The target is thiamine pyrimidine synthase from the Terrabacteria group, and the sequence used may be one domain of it. The binder is a nanobody, a single antibody domain that meets its target mainly through three loops, CDR1, CDR2 and CDR3. Every pose and binding effect here is a computed estimate, and only experiments could confirm it.

Target sequence: MMTLTERGITRPADLRGRSIGSSGLASDEALLSTILAVDGVALADVEIVNVGYDLLPAIASGRVDAVTGVYWNHETLIADREGYDVSLIRFEEWGVPPFYELVLVASEETVATRPELVTALVSAMGAGYVAAAADPAAALAALSAASPDLDVELETQAIPLSASTWLDASGQFGTQSAERWTAFGGWLAGNGLIPADLDLAAAWYPGAPASPAGTPVATPAGTPVATPVGQ
Starting binder sequence: QVQLVESGGGLVQAEGSLRLSCLVSGDIFAYISLGWYRQAPGKQREFVARISFRGKTTYADSVRGRFTISKDNSKKTLYLQMGSLQPEDTAVYYCRLNSDRDYWGQGTQVTVSS

Predicted complex (target, then binder):
Amino acid sequence: MMTLTERGITRPADLRGRSIGSSGLASDEALLSTILAVDGVALADVEIVNVGYDLLPAIASGRVDAVTGVYWNHETLIADREGYDVSLIRFEEWGVPPFYELVLVASEETVATRPELVTALVSAMGAGYVAAAADPAAALAALSAASPDLDVELETQAIPLSASTWLDASGQFGTQSAERWTAFGGWLAGNGLIPADLDLAAAWYPGAPASPAGTPVATPAGTPVATPVGQ
Amino acid sequence: QVQLVESGGGLVQAEGSLRLSCLVSGDIFAYISLGWYRQAPGKQREFVARISFRGKTTYADSVRGRFTISKDNSKKTLYLQMGSLQPEDTAVYYCRLNSDRDYWGQGTQVTVSS
């Protein structure tokens, strides 16, 4: 969550009687309910306002006291560039389990019949992230060439700032944890965001470079298989 | 992990000068805005100065023309040159870095005697 520093909002208790801008996703209410409960604040004790993607205008105008759906390497950098002094409340510091932000998704058929394609793609993406972390200026040049409308000033900051999140402590891309998936999947199910009977062990595939297929998992339901692209 | 360590605080007479330093651990120093804040006893923490990653400076009205923020990317050090100090400048001074989370130093005491 993001707010103006001058508002003195530093923990969930400070949100009592305040307004919160959101994009209107069902996950936003679950995230808020979780963090508010840590400080004994009911979801009914806050006003939730749908602001779409107008996150910075909404807090800057005073329409809301704080906003959700903020990326620290995007909206916070834009806010700083525009001259706003902002503060963050991190969901993972207030009882939300750590989760993978973006994931690579493949069909069960692709994983079952073409596991070498999945491994090759994960390996190629990993090489790209390693190269970008080692040379952020070269990554910016490549990204600018591929996307002519890129905000180059923003990405000059965002690429080197984000590089620490792309690889694990051993410098590997795409590492996953069954414990992390179980904790996050349990949180999603407990909030009604996924079916309670979803087989979480079948929902992800370890794209390890040393195993071309990983551990095969079969499900009759056709559940998508995911491999994270970063932390 | 980012750590910030302030130094250069102390006791100074009114109209005196001090230079604060903030050593920042981590490779993100050159790519982020950095700031100085202060907190007097019994008051809320207040903004003093900010420097953007490209070197654009911003000051609170109360310190404009008296304080100068600067940085050295090679030393990963943020500076605050404080001149024409007044008793009202007495506070704990903090450096701040706001990236994936809000990083604060532990602070350095500045005391201006009349």
């Amino acid at each position: 969550m993001m707010t103006l520093t001058e508002r003195g909002i530093t923990r969930p208790a400070d949100l009592r009687g305040r307004s919160i801008g959101s994009s209107g996703l069902a996950s936003d209410e679950a995230l808020l309910s979780t963090i508010l409960a840590v400080d004994g604040v009911a979801l009914a004790d806050v006003e939730i306002v749908n602001v779409g993607y107008d996150l910075l205008p909404a807090i800057a105008s005073g329409r809301v006291d704080a906003v959700t759906g903020v990326y620290w390497n995007h909206e916070t950098l834009i806010a700083d560039r525009e001259g706003y002094d902002v503060s963050l409340i991190r969901f993972e510091e207030w009882g939300v389990p750590p989760f993978y932000e973006l994931v690579l998704v493949a069909s069960e058929e692709t994983v079952a019949t073409r596991p070498e394609l999945v491994t090759a793609l994960v390996s190629a993406m990993g090489a790209g992230y390693v190269a970008a972390a080692a040379d952020p200026a070269a990554a910016l040049a490549a990204l600018s060439a591929a996307s002519p409308d890129l905000d180059v000033e923003l990405e000059t900051q965002a690429i080197p700032l984000s590089a620490s999140t792309w690889l694990d402590a051993s410098g590997q891309f795409g590492t996953q944890s069954a414990e992390r998936w179980t904790a996050f999947g349990g949180w999603l199910a407990g909030n009604g965001l996924i079916p309670a009977d979803l087989d979480l062990a079948a929902a992800w595939y370890p794209g390890a470079p040393a195993s071309p297929a990983g551990t095969p998992v079969a499900t009759p339901a056709g559940t998508p298989v995911a491999t994270p692209v970063g932390q | 992990q980012v750590q910030l360590v302030e130094s250069g605080g102390g006791l100074v007479q009114a109209e005196g000068s001090l230079r604060l330093s903030c050593l920042v651990s981590g490779d993100i120093f050159a790519y982020i805005s950095l700031g100085w804040y202060r907190q007097a006893p019994g008051k809320q923490r207040e903004f003093v100065a900010r420097i953007s990653f490209r070197g654009k400076t911003t000051y609170a009205d109360s310190v404009r023309g008296r304080f100068t923020i600067s940085k050295d990317n090679s030393k990963k050090t943020l500076y605050l040159q404080m001149g024409s100090l007044q008793p009202e400048d007495t506070a704990v001074y903090y450096c701040r870095l706001n990236s994936d989370r809000d990083y604060w130093g532990q602070g350095t005491q500045v005391t201006v005697s009349s």

Numbering is sequential along each chain, not an antibody scheme. An edit is written as old residue, position, new residue, and each one is made on the running best.

In the starting model, all three loops touch the target. From CDR1, the binder's Ile28, Tyr31 and Ile32 rest against the target's Leu161. Tyr31 also touches Pro160 and hydrogen-bonds through its backbone to Gln157, while Ser33 hydrogen-bonds to Asp80. From CDR2, Arg50 forms salt bridges with the target's Asp80 and Asp85, and Phe53 lies on Gln157. From CDR3, Arg96 pairs with Asp85 and its side chain hydrogen-bonds to the backbone of Val86, as does that of Asn98. Ser99 and Asp100 lie against Trp72, and Arg101 sits beside Arg90, a like charge, while also pairing with Glu93. Framework Tyr37 adds a hydrogen bond to Asp85.

Step 1 makes two edits together, I32V in CDR1 and F53W in CDR2. The pair is more likely to bind, by the model, and becomes the running best. Ile32 had been resting on the target's Leu161, and the smaller Val32 makes only slight contact there. Phe53 had covered Gln157; Trp53 covers Gln157 and Thr156 and adds a hydrogen bond to Gln157. The larger aromatic ring, which can also hydrogen-bond, may account for the gain, but the edits were not tested apart, so neither can be credited alone.

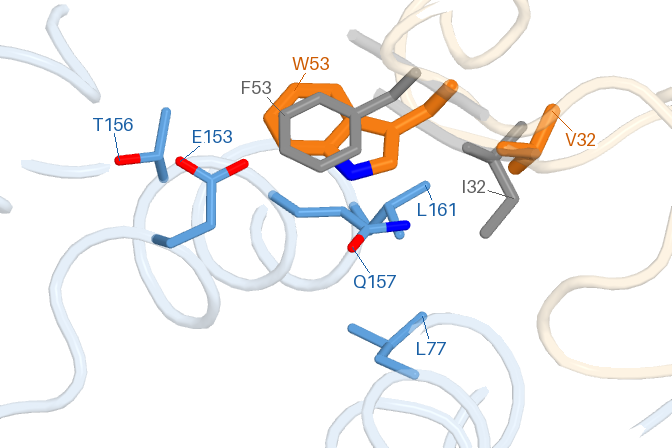
Close-up of I32V and F53W, with the old side chains in gray, the new ones in orange and the target's Leu77, Glu153, Thr156, Gln157 and Leu161 in blue. Each close-up shows one of several predicted models, with close polar atoms joined by dashes; the discussion ignores those that don't recur across predictions.

Step 2 is Y31A, at the CDR1 residue that lies over Pro160 and Leu161 of the target. The predicted effect is strongly negative, and the running best stands. Tyr31 had touched both of those residues and bonded through its backbone to Gln157. With Ala31, the model no longer places this part of the binder with any confidence. A likely reason is size: alanine has almost no side chain with which to cover the surface that tyrosine covered.

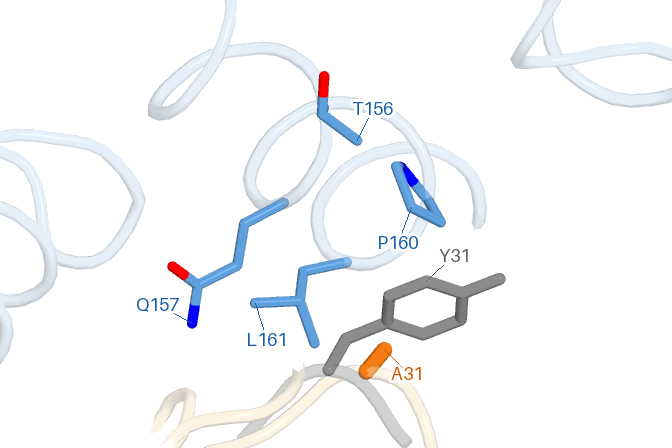
Close-up of Y31A beside the target's Thr156, Gln157, Pro160 and Leu161.

Step 3 turns to CDR3 with R96M, at the residue that faces the target's Asp85. The edit is computed to be unfavorable, so the running best is unchanged. Arg96 had held a salt bridge with Asp85 and hydrogen bonds to Ser87 and to the backbone of Val86. Met96 keeps no lasting contact, and the binder settles in a shifted pose where Ser33 and Tyr37 lose their hydrogen bonds to Asp80 and Asp85. Methionine carries no charge, so it cannot replace the pairing with Asp85, which probably explains much of the loss.

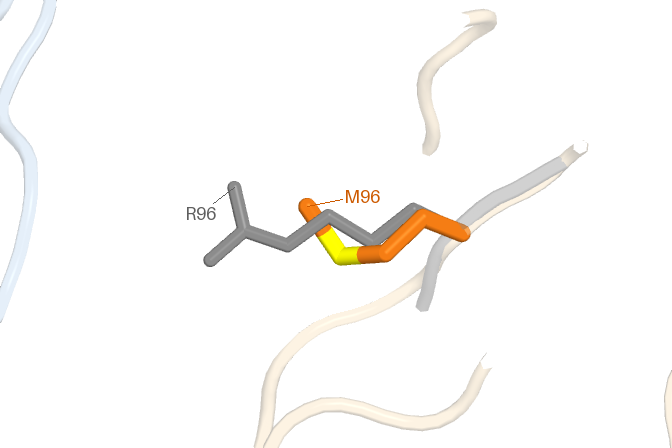
Close-up of R96M, the old binder laid onto the new pose, with no target residue close enough to be drawn.

Step 4 is F29R, in CDR1. By the model this version is more likely to bind, and it is the new running best. Phe29 had no lasting contact with the target. Arg29 reaches the backbone of Ala133 with a side-chain hydrogen bond and lies along Pro160. The pose shifts as well: Ala30 now meets Pro160 and Leu161, and Val32 meets Thr76, while Ile28 and Tyr31 give up their contacts with Leu161, and Tyr31 its contact with Pro160. The gain plausibly comes from a long, polar side chain finding a hydrogen bond where phenylalanine had none.

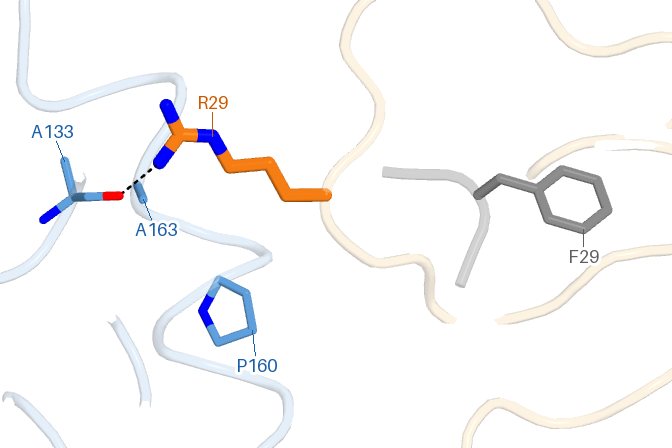
Close-up of F29R, the old binder laid onto the new pose, near the target's Ala133, Pro160 and Ala163.

Step 5 returns to CDR2 with W53Q. It is computed to be highly unfavorable, and the running best carries on as before. In the current pose Trp53 is deeply engaged: it lies against the target's Leu77, Asp80, Arg81, Glu153, Leu154 and Gln157, and its side chain hydrogen-bonds to the backbone of Leu77. Gln53 has no reliably modelled position. Glutamine is polar but smaller and not aromatic, so it probably cannot fill the space the tryptophan occupied.

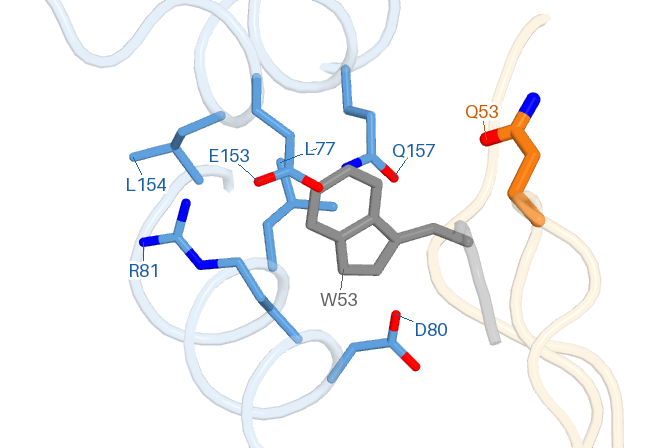
Close-up of W53Q, with the target's Leu77, Asp80, Arg81, Glu153, Leu154 and Gln157.

Step 6 pairs S52Q in CDR2 with S99V in CDR3. Together they are much less likely to bind, by the model, and neither is kept. Ser52 had hydrogen-bonded to the target's Asp80, while Ser99 had only grazed Trp72, Leu88 and Leu161. Neither replacement is placed with confidence. The bulk of Gln52 may disturb the Asp80 contact, but this step cannot show which edit does the harm.

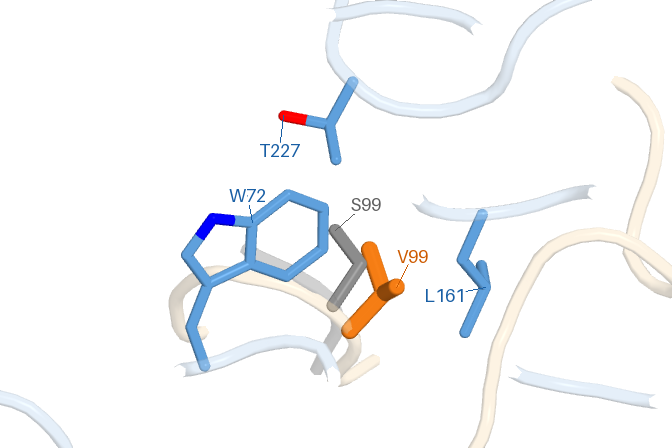
Close-up of S99V, with the target's Trp72, Leu161 and Thr227.

Step 7 is N98W, in CDR3 next to the target's Val86. The predicted effect is negative, and large; the edit is dropped. Asn98 makes only light contact with Val86 in the running best, and Trp98 has no trustworthy placement at all. So little contact is lost that the contacts explain little. Crowding by the much larger side chain is a reasonable guess.

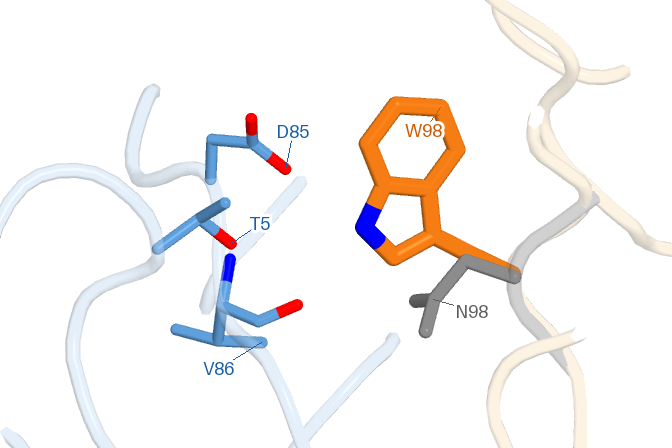
Close-up of N98W, the variant laid onto the earlier design's pose, near the target's Thr5, Asp85 and Val86.

Step 8 tries another residue at a position already visited, R96H. This is computed to be far less favorable than the running best, which stays in place. Arg96 now bonds to the target's Thr5 and Ser87 and to the backbone of Val86, besides its salt bridge with Asp85. His96 holds none of these. The pose moves, and Arg50 and Phe47 pick up contacts with Thr5, but Arg29 leaves Pro160 and Tyr31 loses its backbone bond to Gln157. Histidine is shorter than arginine and often uncharged, so, like methionine, it is probably a poor partner for Asp85.

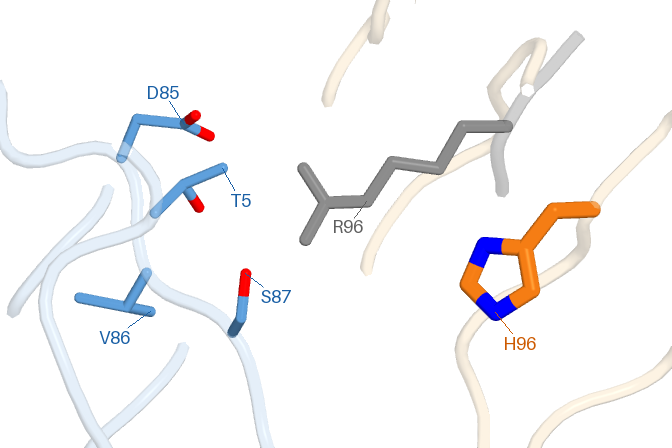
Close-up of R96H, with the target's Thr5, Asp85, Val86 and Ser87.

Step 9 is S33R, a CDR1 edit close to the target's Asp80 and Asp85. By the model it is much less likely to bind, and the running best remains. Yet the contacts look richer: Ser33 only brushes the two aspartates, whereas Arg33 forms salt bridges with both and hydrogen-bonds to the backbone of Tyr84. The contacts do not explain this result. One possibility is that a large side chain strains a spot that suits a small one.

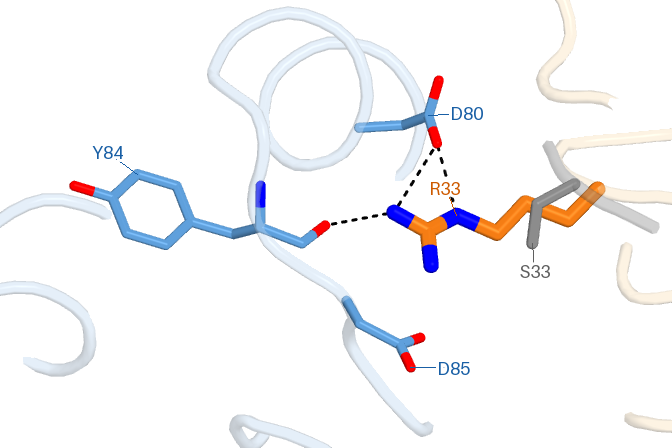
Close-up of S33R, with the target's Asp80, Tyr84 and Asp85.

Step 10 is R54I, in CDR2 beside Trp53. The predicted effect is positive, and the edit is carried forward into a new running best. Arg54 had paired with the target's Glu153 and lain against both it and Arg81. Ile54 keeps only the contact with Arg81, while the backbone of neighboring Trp53 gains a hydrogen bond to Asp80. Losing a salt bridge would not suggest a gain, but removing a positive charge from beside Arg81 may help.

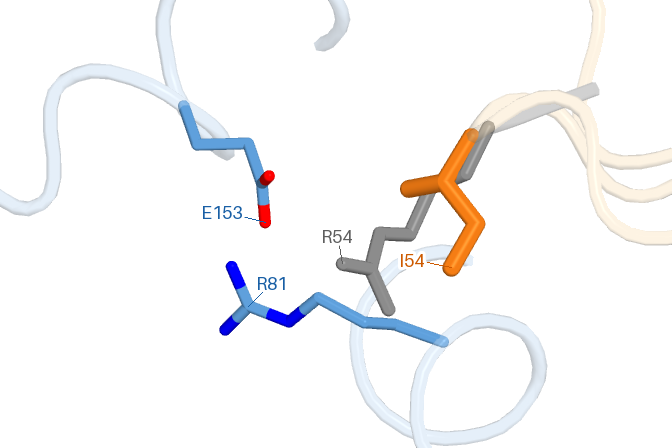
Close-up of R54I, with the target's Arg81 and Glu153.

Step 11 is S52V, this time a single edit at position 52. It is computed to be strongly unfavorable and is not kept. Ser52 hydrogen-bonds to the target's Asp80; Val52 merely rests against it. Further losses follow: Arg29 no longer bonds to the backbone of Ala133, Tyr37 leaves Thr5, and Trp53 loses its backbone bond to Asp80. Valine's side chain cannot hydrogen-bond, which makes it a poor match for a charged aspartate.

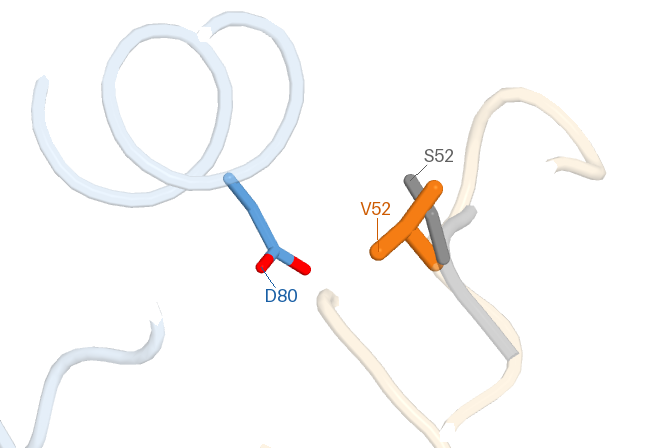
Close-up of S52V, with the target's Asp80.

Step 12 combines two CDR1 edits, R29K and S33L. The model makes the pair much less likely to bind, and the running best is untouched. Arg29 had bonded to the backbone of Ala133 and covered Ala133 and Pro160; Lys29 holds no lasting contact. Leu33, like Ser33, makes only marginal contact, now with Asp80 alone. Elsewhere Ser52 loses its bond to Asp80, and Arg96 its bond to Thr5. Lysine keeps the positive charge, so charge alone does not seem to secure position 29, though the blame cannot be divided between the edits.

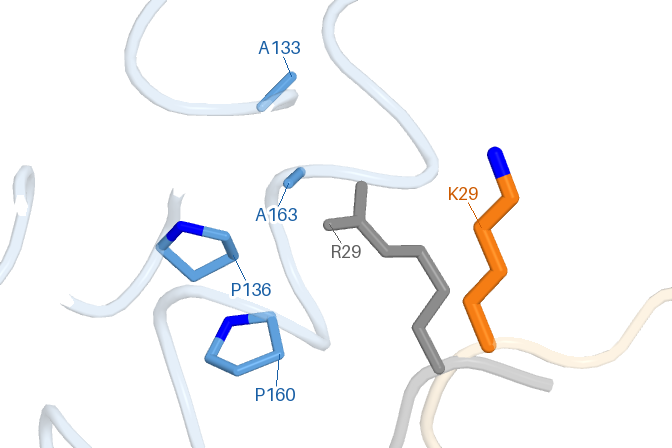
Close-up of R29K, with the target's Ala133, Pro136, Pro160 and Ala163.

Step 13 is R50S, in CDR2 facing the target's Asp80 and Asp85. The predicted effect is close to neutral, and the edit is not carried forward. Arg50 had paired with Asp80 and lain against Asp85; Ser50 hydrogen-bonds to Asp85 instead. In the shifted pose Val32 gains contacts with Trp72, Ser87 and Leu88, while Arg29 loses its hold on Ala133 and Pro160, and Tyr31 its backbone bond to Gln157. These gains and losses may roughly cancel.

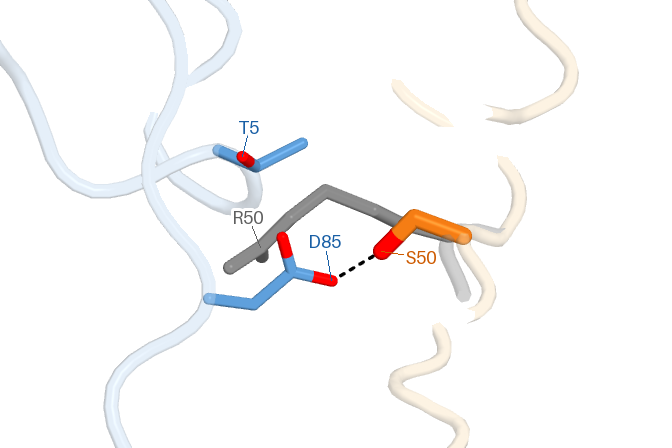
Close-up of R50S, the old binder laid onto the new pose, with the target's Thr5 and Asp85.

Step 14 is R29N, a single edit at position 29. It is less likely to bind, by the model, so the running best holds. The side-chain bond from Arg29 to the backbone of Ala133 disappears, as does its contact with Pro160. Asn29 offers only a backbone hydrogen bond to Gln157, and neighboring Ala30 lifts off Pro160 and Leu161. Asparagine is polar but much shorter, and probably cannot reach as far.

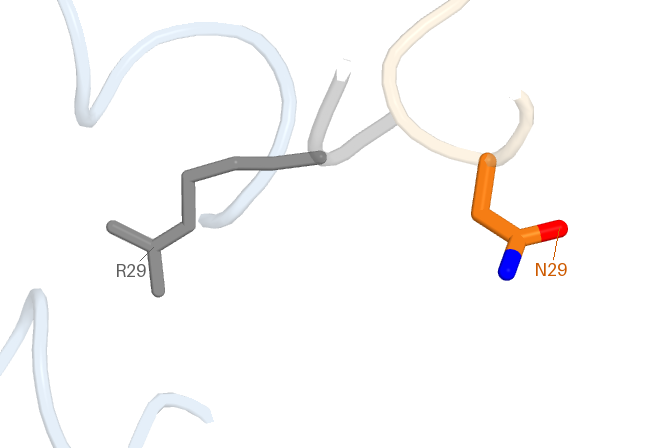
Close-up of R29N, the old binder laid onto the new pose, with no target residue close enough to be drawn.

The best design overall is therefore the one reached at step 10, carrying F29R, I32V, F53W and R54I. It is computed to be far more favorable than the start, with a confidently modelled interface.

Final binder sequence: QVQLVESGGGLVQAEGSLRLSCLVSGDIRAYVSLGWYRQAPGKQREFVARISWIGKTTYADSVRGRFTISKDNSKKTLYLQMGSLQPEDTAVYYCRLNSDRDYWGQGTQVTVSS

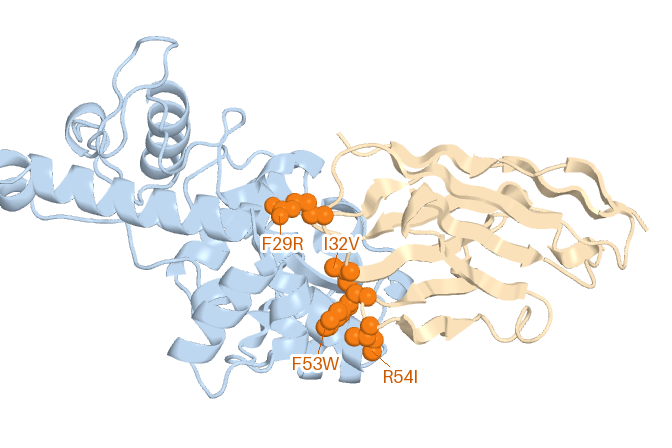
The whole final complex, with the target in pale blue, the binder in pale orange and the side chains that differ from the start shown as orange spheres.

What the predictions favor on this target is a broad aromatic anchor, a few well-placed polar contacts and small residues between them. Position 53 carries much of the interface and favors tryptophan, which spreads over the helical surface from Leu77 to Gln157; glutamine there is strongly disfavored, while the gain over phenylalanine came alongside I32V. Position 31 favors tyrosine over alanine.

Position 96 favors arginine, which reaches Asp85, Val86 and Ser87; neither methionine nor histidine replaces it. Position 29 favors arginine too, bonded to the backbone of Ala133. Phenylalanine and asparagine do worse there, and lysine failed only in company with S33L.

Position 52 favors a small side chain that can hydrogen-bond to Asp80. Valine alone is strongly disfavored, and glutamine was tried only with S99V. Position 33 seems best left as serine: arginine alone does badly, and leucine does so alongside R29K. Tryptophan at position 98 is also best avoided. Position 54 favors isoleucine over arginine beside the target's Arg81, and position 50 accepts arginine or serine about equally.

The acidic pair Asp80 and Asp85 invites positive charge, but only from the right place: arginine helps at 96, matters little at 50 and hurts at 33. A new salt bridge is thus no guarantee of better predicted binding. Tyr37, Asp100, Arg101 and Asp102 also touch the target in the final model, but they were never varied, so their importance remains open.